# Minibinder design against the NicS repressor

The target is the HTH-type transcriptional repressor NicS from Calidithermus.

Target sequence: MSSKLASAPKARDAGRSRSAILDAAEELFAEKGFDGVSFAEIGQRAGVSRGTPGYFFGSKAGLYRAVLERIFETALREIGLAAGRAARAGSPREVLAAGLGGYIDFIVGNPNFVRLVEHEALKGGGALGENPVHVRALEAGIAAIQAYLPPEAVASTDLKQLTISLMGLCWFPFAHRQTLFPALGIDPGDPEFLEARKKHVVELVLRGFFGKEA

Starting binder sequence: GLEEEAKDYIDEFKSLDEEEKEEFAEENFDEILDLFISMGKSEDQDRESLKEAADLFYELLEVLA

Computed backbone of the complex, before any changes:
Amino acid sequence: MSSKLASAPKARDAGRSRSAILDAAEELFAEKGFDGVSFAEIGQRAGVSRGTPGYFFGSKAGLYRAVLERIFETALREIGLAAGRAARAGSPREVLAAGLGGYIDFIVGNPNFVRLVEHEALKGGGALGENPVHVRALEAGIAAIQAYLPPEAVASTDLKQLTISLMGLCWFPFAHRQTLFPALGIDPGDPEFLEARKKHVVELVLRGFFGKEA
Amino acid sequence: GLEEEAKDYIDEFKSLDEEEKEEFAEENFDEILDLFISMGKSEDQDRESLKEAADLFYELLEVLA
Repeated sequence: MSSKLASAPKARDAGRSRSAILDAAEELFAEKGFDGVSFAEIGQRAGVSRGTPGYFFGSKAGLYRAVLERIFETALREIGLAAGRAARAGSPREVLAAGLGGYIDFIVGNPNFVRLVEHEALKGGGALGENPVHVRALEAGIAAIQAYLPPEAVASTDLKQLTISLMGLCWFPFAHRQTLFPALGIDPGDPEFLEARKKHVVELVLRGFFGKEA
Repeated sequence: GLEEEAKDYIDEFKSLDEEEKEEFAEENFDEILDLFISMGKSEDQDRESLKEAADLFYELLEVLA
């Protein structure tokens, strides 16, 4: 069977090569945007032969879509894990609070996520508008809000408007970290600031639907 | 409907041991996520069923973690 030819080393080498290409592409696309990066440059950064990125991804556009796909899938899983831990024993408010906190944690912990999205938006947004993983992540977020928000709030709230507002509250400060935080005298790497920010966002959004948590 | 499909997945998942739950989660994650999303988009929203689907989705994430 061909899958056993020289066997585990080649399969592991292919997996490492694919991951190395994705890692290199993510860094370069986040730094320079789609148009500013060559396919050959990605291969060099990844430490692979010239033909290897094409073998795995077909084209620069294909690799770019794979980078976006991977980071949105990671976001969905990490934010969902945060919410899910709260769901085992927590109130609906605690589930939503954990989801919001998880979203902020993901943004802070993944600056390439922010950079990739901002580069694509400035370019016109085409790769995200066509990306079904992006759409699924947004739709899963809306469904979670609908599941855990009080029924009367669901009935009286435009959930798409709420989602846009939540994303703005979480996204804007960190997308503009280099201009906003120095101007305010804030160190965004300070864990106490991060905890205060999460608490502030949670209270600002959820207090109107649930009242203040004890 | 969607609520019955969600209940079927939930009942199956609850019947499984730890190893079987991992296999179930790997095989059904995308389908259960899409079911959850579809339930959220339904005009005929049974909130109890939607919350149960969300809880299942979150359990799958924990199993796969």

All structures and binding effects described here are computed, and none has been measured.

## Design 1: Y58I and E62I

Both replacements fall in binder helix 3. Tyr58 lies against the target's Gly80, Ala83, Gly84 and Tyr148, and Glu62 forms a salt bridge with target Arg88.

The calculation shows no clear change, so the starting sequence remains the working design. Ile58 touches Gly84, Ala87 and Tyr148, while Ile62 rests against Arg88. Binder Glu59 takes over the salt bridge, which may help offset the loss of the aromatic ring.

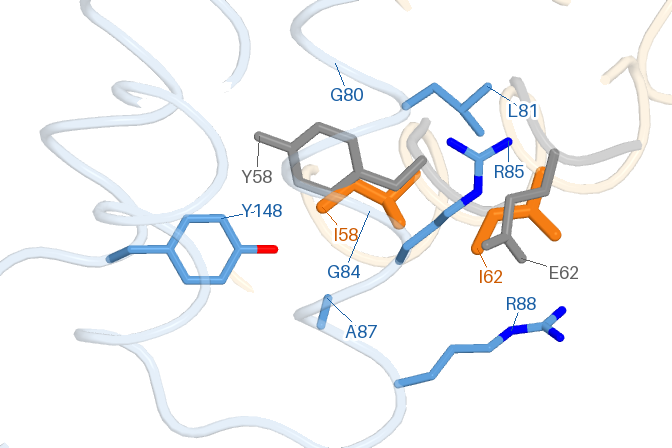
Y58I and E62I near target Gly84, Ala87, Arg88 and Tyr148, with old side chains gray, new ones orange and target residues blue. Dashes in these pictures mark polar contacts in a single prediction; the text counts only contacts that most of the models share.

## Design 2: Q45V and A65Q

Binder Gln45, in a loop, hydrogen-bonds to target Gln146. Ala65, the binder's last residue, touches target Leu81.

The result is a predicted gain, and this becomes the working design. Val45 makes no lasting target contact, so the hydrogen bond appears dispensable. Gln65 stays against Leu81 and may cover it more fully, but the contacts do not reveal which replacement helps.

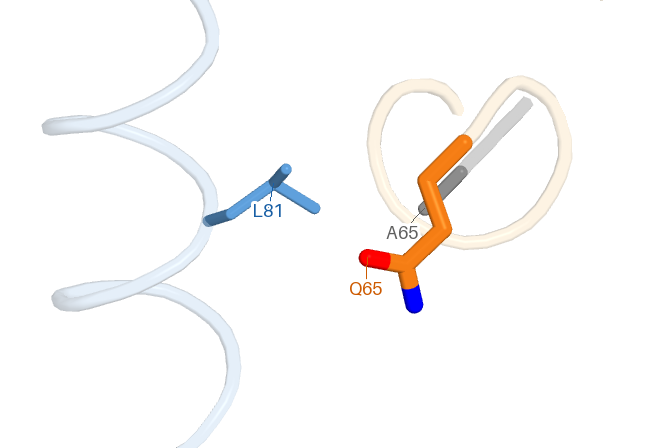
A65Q beside target Leu81.

## Design 3: I37Y and F57H

Ile37, in binder helix 2, sits against target Arg136, Glu139 and Ala140. Phe57, in helix 3, meets target Leu76.

The calculation strongly disfavors the pair. Tyr37 no longer touches Glu139, and His57 has no steady partner. Binder Asp30 also loses its salt bridge to Arg136, and binder Gly40 its hydrogen bond to target Gln146. A bulkier residue at 37 may displace helix 2, while polar histidine probably suits a leucine surface poorly.

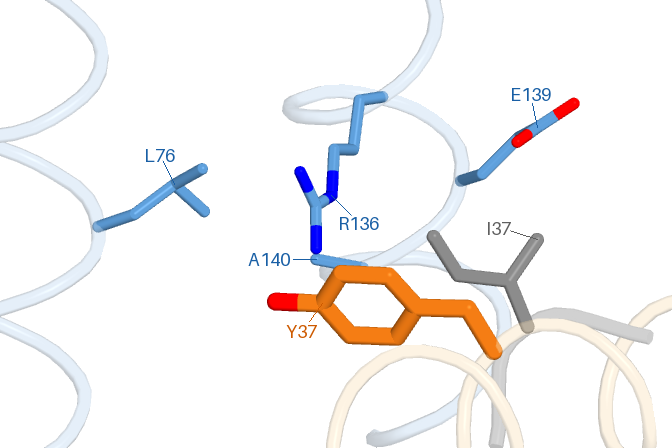
I37Y with target Leu76, Arg136, Glu139 and Ala140.

## Design 4: K51I and Y58Q

Binder Lys51 and Tyr58 both touch target Tyr148 from helix 3, and Tyr58 also covers Gly80, Ala83 and Gly84.

Together the replacements give a predicted loss. Ile51 keeps Tyr148 and adds target Ala147, but Gln58 retains only Gly84. Glycine and alanine leave a helix surface open to a broad nonpolar side chain, and flexible, polar glutamine probably covers it poorly.

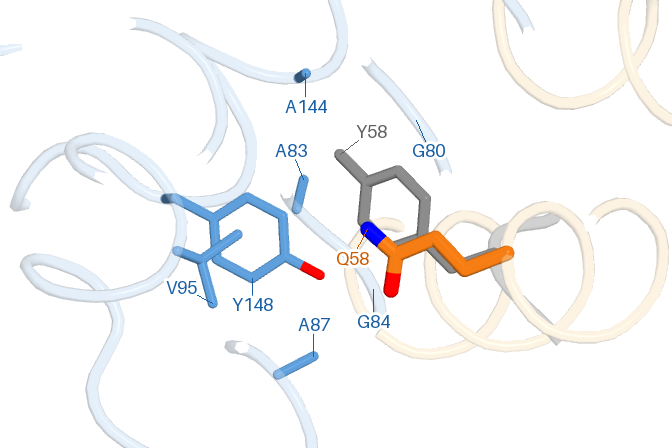
Y58Q facing target Gly80, Ala83, Gly84 and Tyr148.

## Design 5: F36H and R47M

Phe36, in binder helix 2, rests on target Ala143 and Ala144. Arg47, in helix 3, hydrogen-bonds to the backbone of target Ala147 and Leu149 and touches Pro151.

A large predicted loss follows. His36 keeps only Ala143, and Met47 shifts to target Gln146 and Val154. Histidine offers the alanines less nonpolar surface, and methionine cannot donate arginine's hydrogen bonds, so either replacement could be responsible.

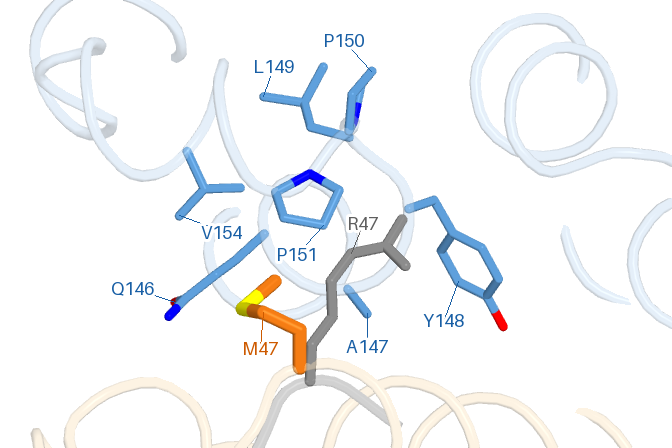
R47M among target Gln146, Ala147, Leu149, Pro151 and Val154.

## Design 6: D34T and Q65M

Asp34, in binder helix 2, forms a salt bridge with target Arg136, while the binder's terminal Gln65 lies against target Leu81.

This design is disfavored by the calculation. Thr34 still hydrogen-bonds to Arg136, and Met65 keeps the Leu81 contact. Trading a charge pair for a neutral hydrogen bond is the likelier cost, although the two effects are not separated.

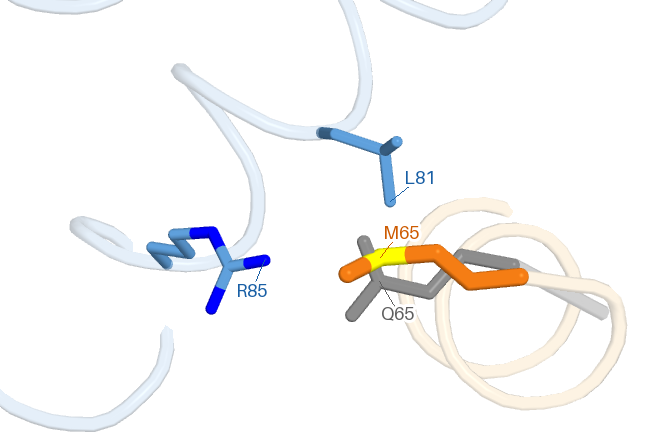
Q65M next to target Leu81 and Arg85.

## Design 7: L33H and E62Q

Binder Leu33 leans on target Arg136 from helix 2, and Glu62 pairs with target Arg88 from helix 3.

The outcome is a predicted loss. His33 only grazes Arg136 and its surroundings, and binder Asp30 loses its salt bridge there. Gln62 hydrogen-bonds to the backbone of target Leu81, but binder Leu61 loses contact with target Arg77 and Leu81. Since binder Glu59 again picks up Arg88, poorer packing is a more plausible cause than the missing charge at 62.

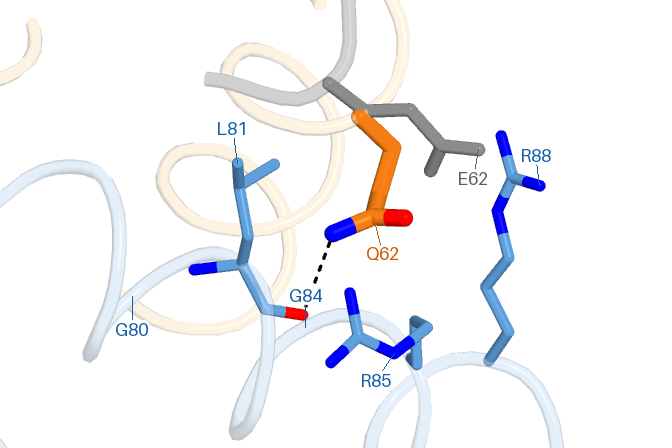
E62Q with target Leu81, Gly84, Arg85 and Arg88.

## Design 8: D34Y and G40N

Both positions lie in binder helix 2. Asp34 pairs with target Arg136, and the backbone of Gly40 hydrogen-bonds to target Gln146.

The predicted loss is large. Tyr34 finds no stable partner. Asn40 hydrogen-bonds to Gln146 and touches target Ala143, but binder Lys41 stops packing against target Glu139. As in design 6, removing the charge at 34 may be costly, and a side chain at 40 could also crowd a close approach.

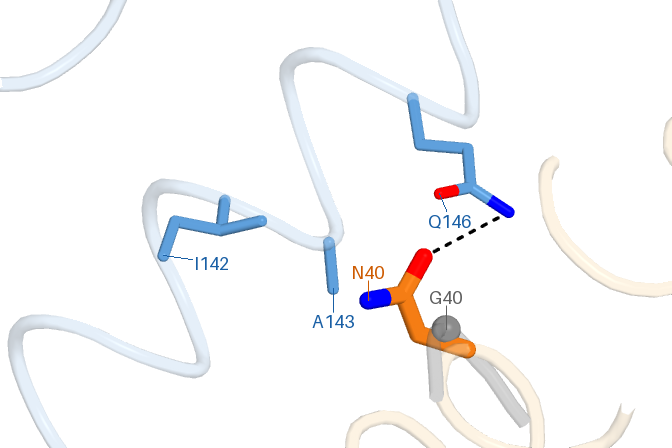
G40N beside target Ile142, Ala143 and Gln146.

## Design 9: D55K and Y58W

In binder helix 3, Asp55 hydrogen-bonds to target Tyr148, and Tyr58 spans Gly80, Ala83, Gly84 and Tyr148 of the target.

The calculation favors this pair, which is carried into the working design. Trp58 keeps the tyrosine's partners and extends to target Ala87, Val95 and Ala144, while binder Phe36 gains target Ala140. Lys55 only brushes Ala87 and Tyr148. The larger ring probably fills the space between the target helices better, though a contribution from Lys55 cannot be excluded.

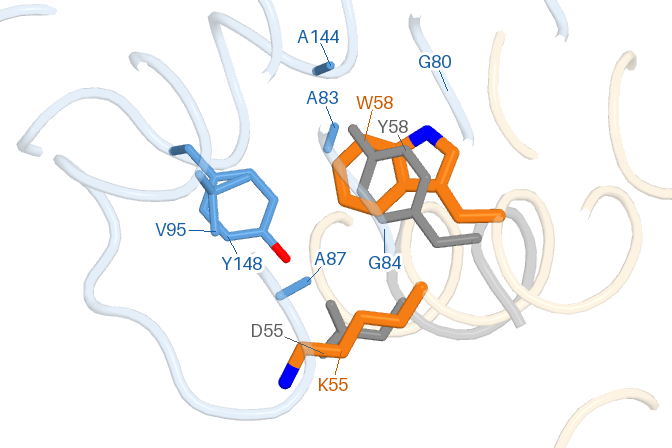
Y58W and D55K with target Gly80, Ala83, Gly84, Ala87, Val95, Ala144 and Tyr148.

## Design 10: L33V and F36M

On binder helix 2, Leu33 touches target Arg136, and Phe36 now covers target Ala140, Ala143 and Ala144.

These replacements bring a predicted loss. Val33 meets target Phe72 and Leu76 instead, and Met36 gives up Ala143. New contacts form elsewhere, but binder Asp30 loses its salt bridge to Arg136 and Ile37 its contact with that residue. The slimmer side chains may let helix 2 settle in a less suitable position.

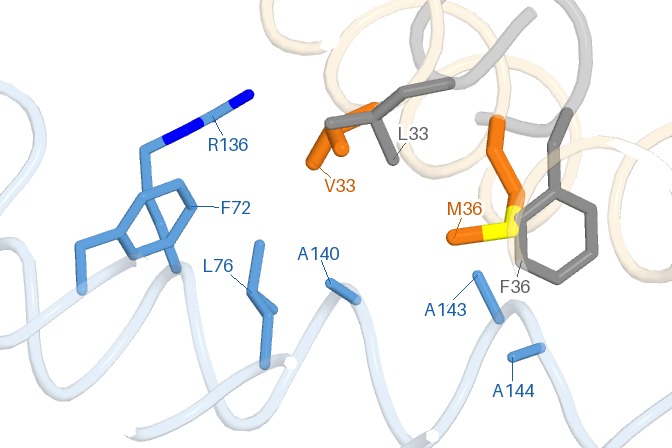
F36M and L33V near target Phe72, Leu76, Arg136, Ala140, Ala143 and Ala144.

## Design 11: F36V and W58Q

Binder Phe36 covers the target's Ala140, Ala143 and Ala144. Binder Trp58 fills the neighboring space bounded by Gly80, Ala87, Val95 and Tyr148.

The design is strongly disfavored by the calculation. Val36 scarcely reaches Ala143. Gln58 touches Gly84 and hydrogen-bonds to Tyr148, which seems little compensation for the nonpolar surface that both rings buried.

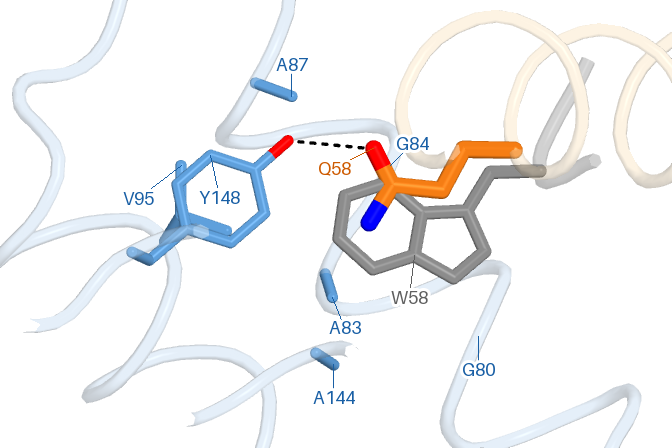
W58Q opposite target Gly80, Gly84, Ala87, Val95 and Tyr148.

## Design 12: F36L and K41E

Phe36 lies over the target's alanine patch. Further along binder helix 2, Lys41 rests against target Glu139 and forms a salt bridge with it.

Here the calculation returns a predicted loss. Leu36 reaches only Ala143, and Glu41 places a negative charge close to Glu139. Reduced coverage and charge repulsion probably both contribute.

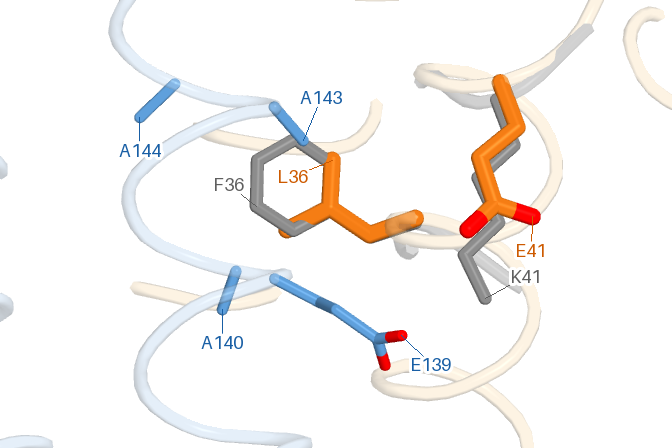
F36L and K41E with target Glu139, Ala140, Ala143 and Ala144.

## Design 13: I37V and R47F

Binder Ile37 contacts target Arg136, Glu139 and Ala140. In the current working design, binder Arg47 touches only target Pro151.

The pair is disfavored by the calculation. The shorter Val37 loses Arg136, while Phe47 keeps Pro151 and adds Val154. The missing packing at 37 may matter, or this edge of the site may prefer a polar residue at 47, which would also fit design 5.

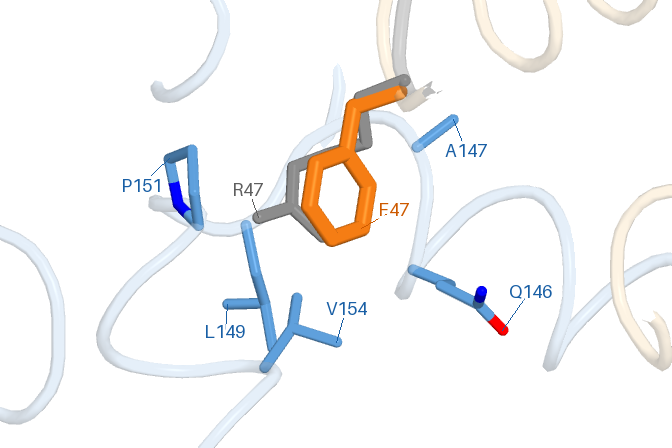
R47F near target Ala147, Leu149, Pro151 and Val154.

## Design 14: I37P and E62W

Ile37 sits against target Arg136, Glu139 and Ala140 from binder helix 2. Glu62, in helix 3, now touches target Leu81.

This combination gives a large predicted loss. The binder cannot be placed reliably on the target, so no new contacts can be described. Proline lacks the backbone amide hydrogen that a helix needs and may distort helix 2. The effect of Trp62 is unknown.

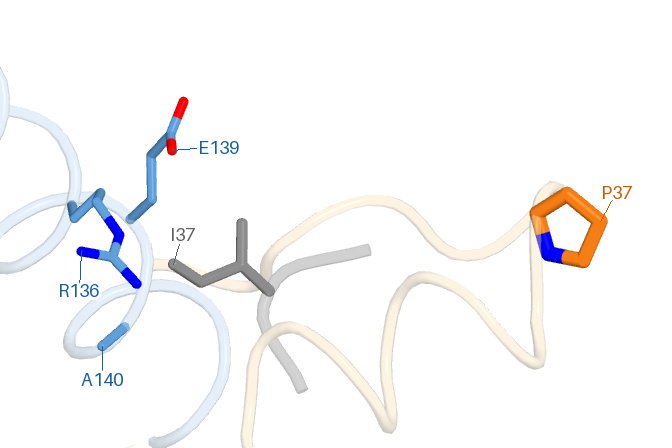
I37P laid onto the working design's pose, with target Arg136, Glu139 and Ala140.

## Design 15: F36L and W58M

Binder Phe36 and Trp58 both reach target Ala144, with Phe36 extending to Ala140 and Ala143, and Trp58 across to the helix bearing Gly80 and Ala87.

Replacing them leads to a predicted loss. Leu36 again holds only Ala143, and Met58 keeps just Ala83, Gly84 and Tyr148. Both are hydrophobic, which suggests that size and shape matter here as well.

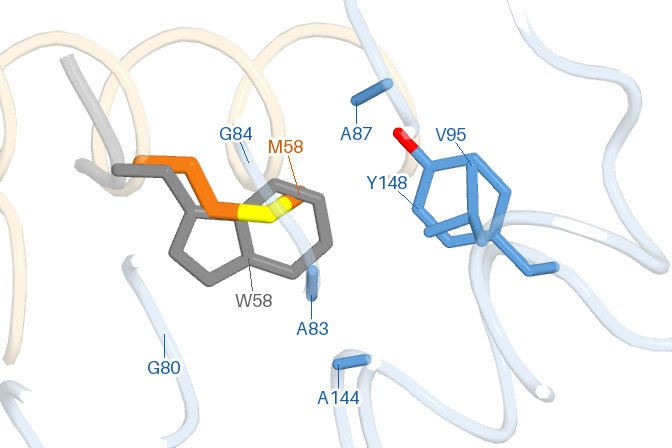
W58M facing target Ala83, Gly84, Ala87, Val95, Ala144 and Tyr148.

## What the target wants from a binder

The best design overall is design 9, which carries Q45V, D55K, Y58W and A65Q. It shows a predicted gain over the start, and its interface is modelled with confidence.

Final binder sequence: GLEEEAKDYIDEFKSLDEEEKEEFAEENFDEILDLFISMGKSEDVDRESLKEAAKLFWELLEVLQ

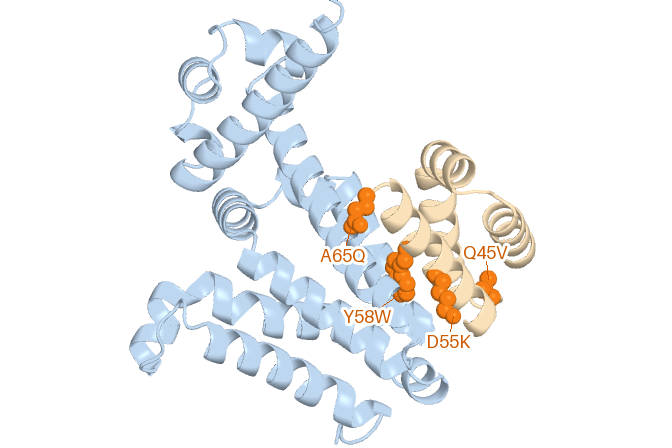
The final complex, with the target pale blue, the binder pale orange and the side chains that differ from the start as orange spheres.

The predictions favor broad aromatic side chains over the target's glycine- and alanine-rich helix faces: tryptophan at binder position 58, reaching Val95 and Tyr148, and phenylalanine at 36, over Ala140, Ala143 and Ala144. The favored designs also keep Leu33 and Ile37 against target Arg136, and Phe57 and Leu61 against target Leu76 and Leu81.

Around this core, they retain binder Asp30 and Asp34 paired with target Arg136, Lys41 paired with Glu139, Gly40 close to Gln146 and Arg47 beside Pro151. The hydrogen bonds from binder positions 45 and 55 appear expendable, as does the salt bridge from 62.

The calculation disfavors designs with smaller or polar residues at 36, glutamine at 58, a neutral residue at 34, an acid at 41, or proline at 37. Because the replacements all come in pairs, each single-position preference remains an inference.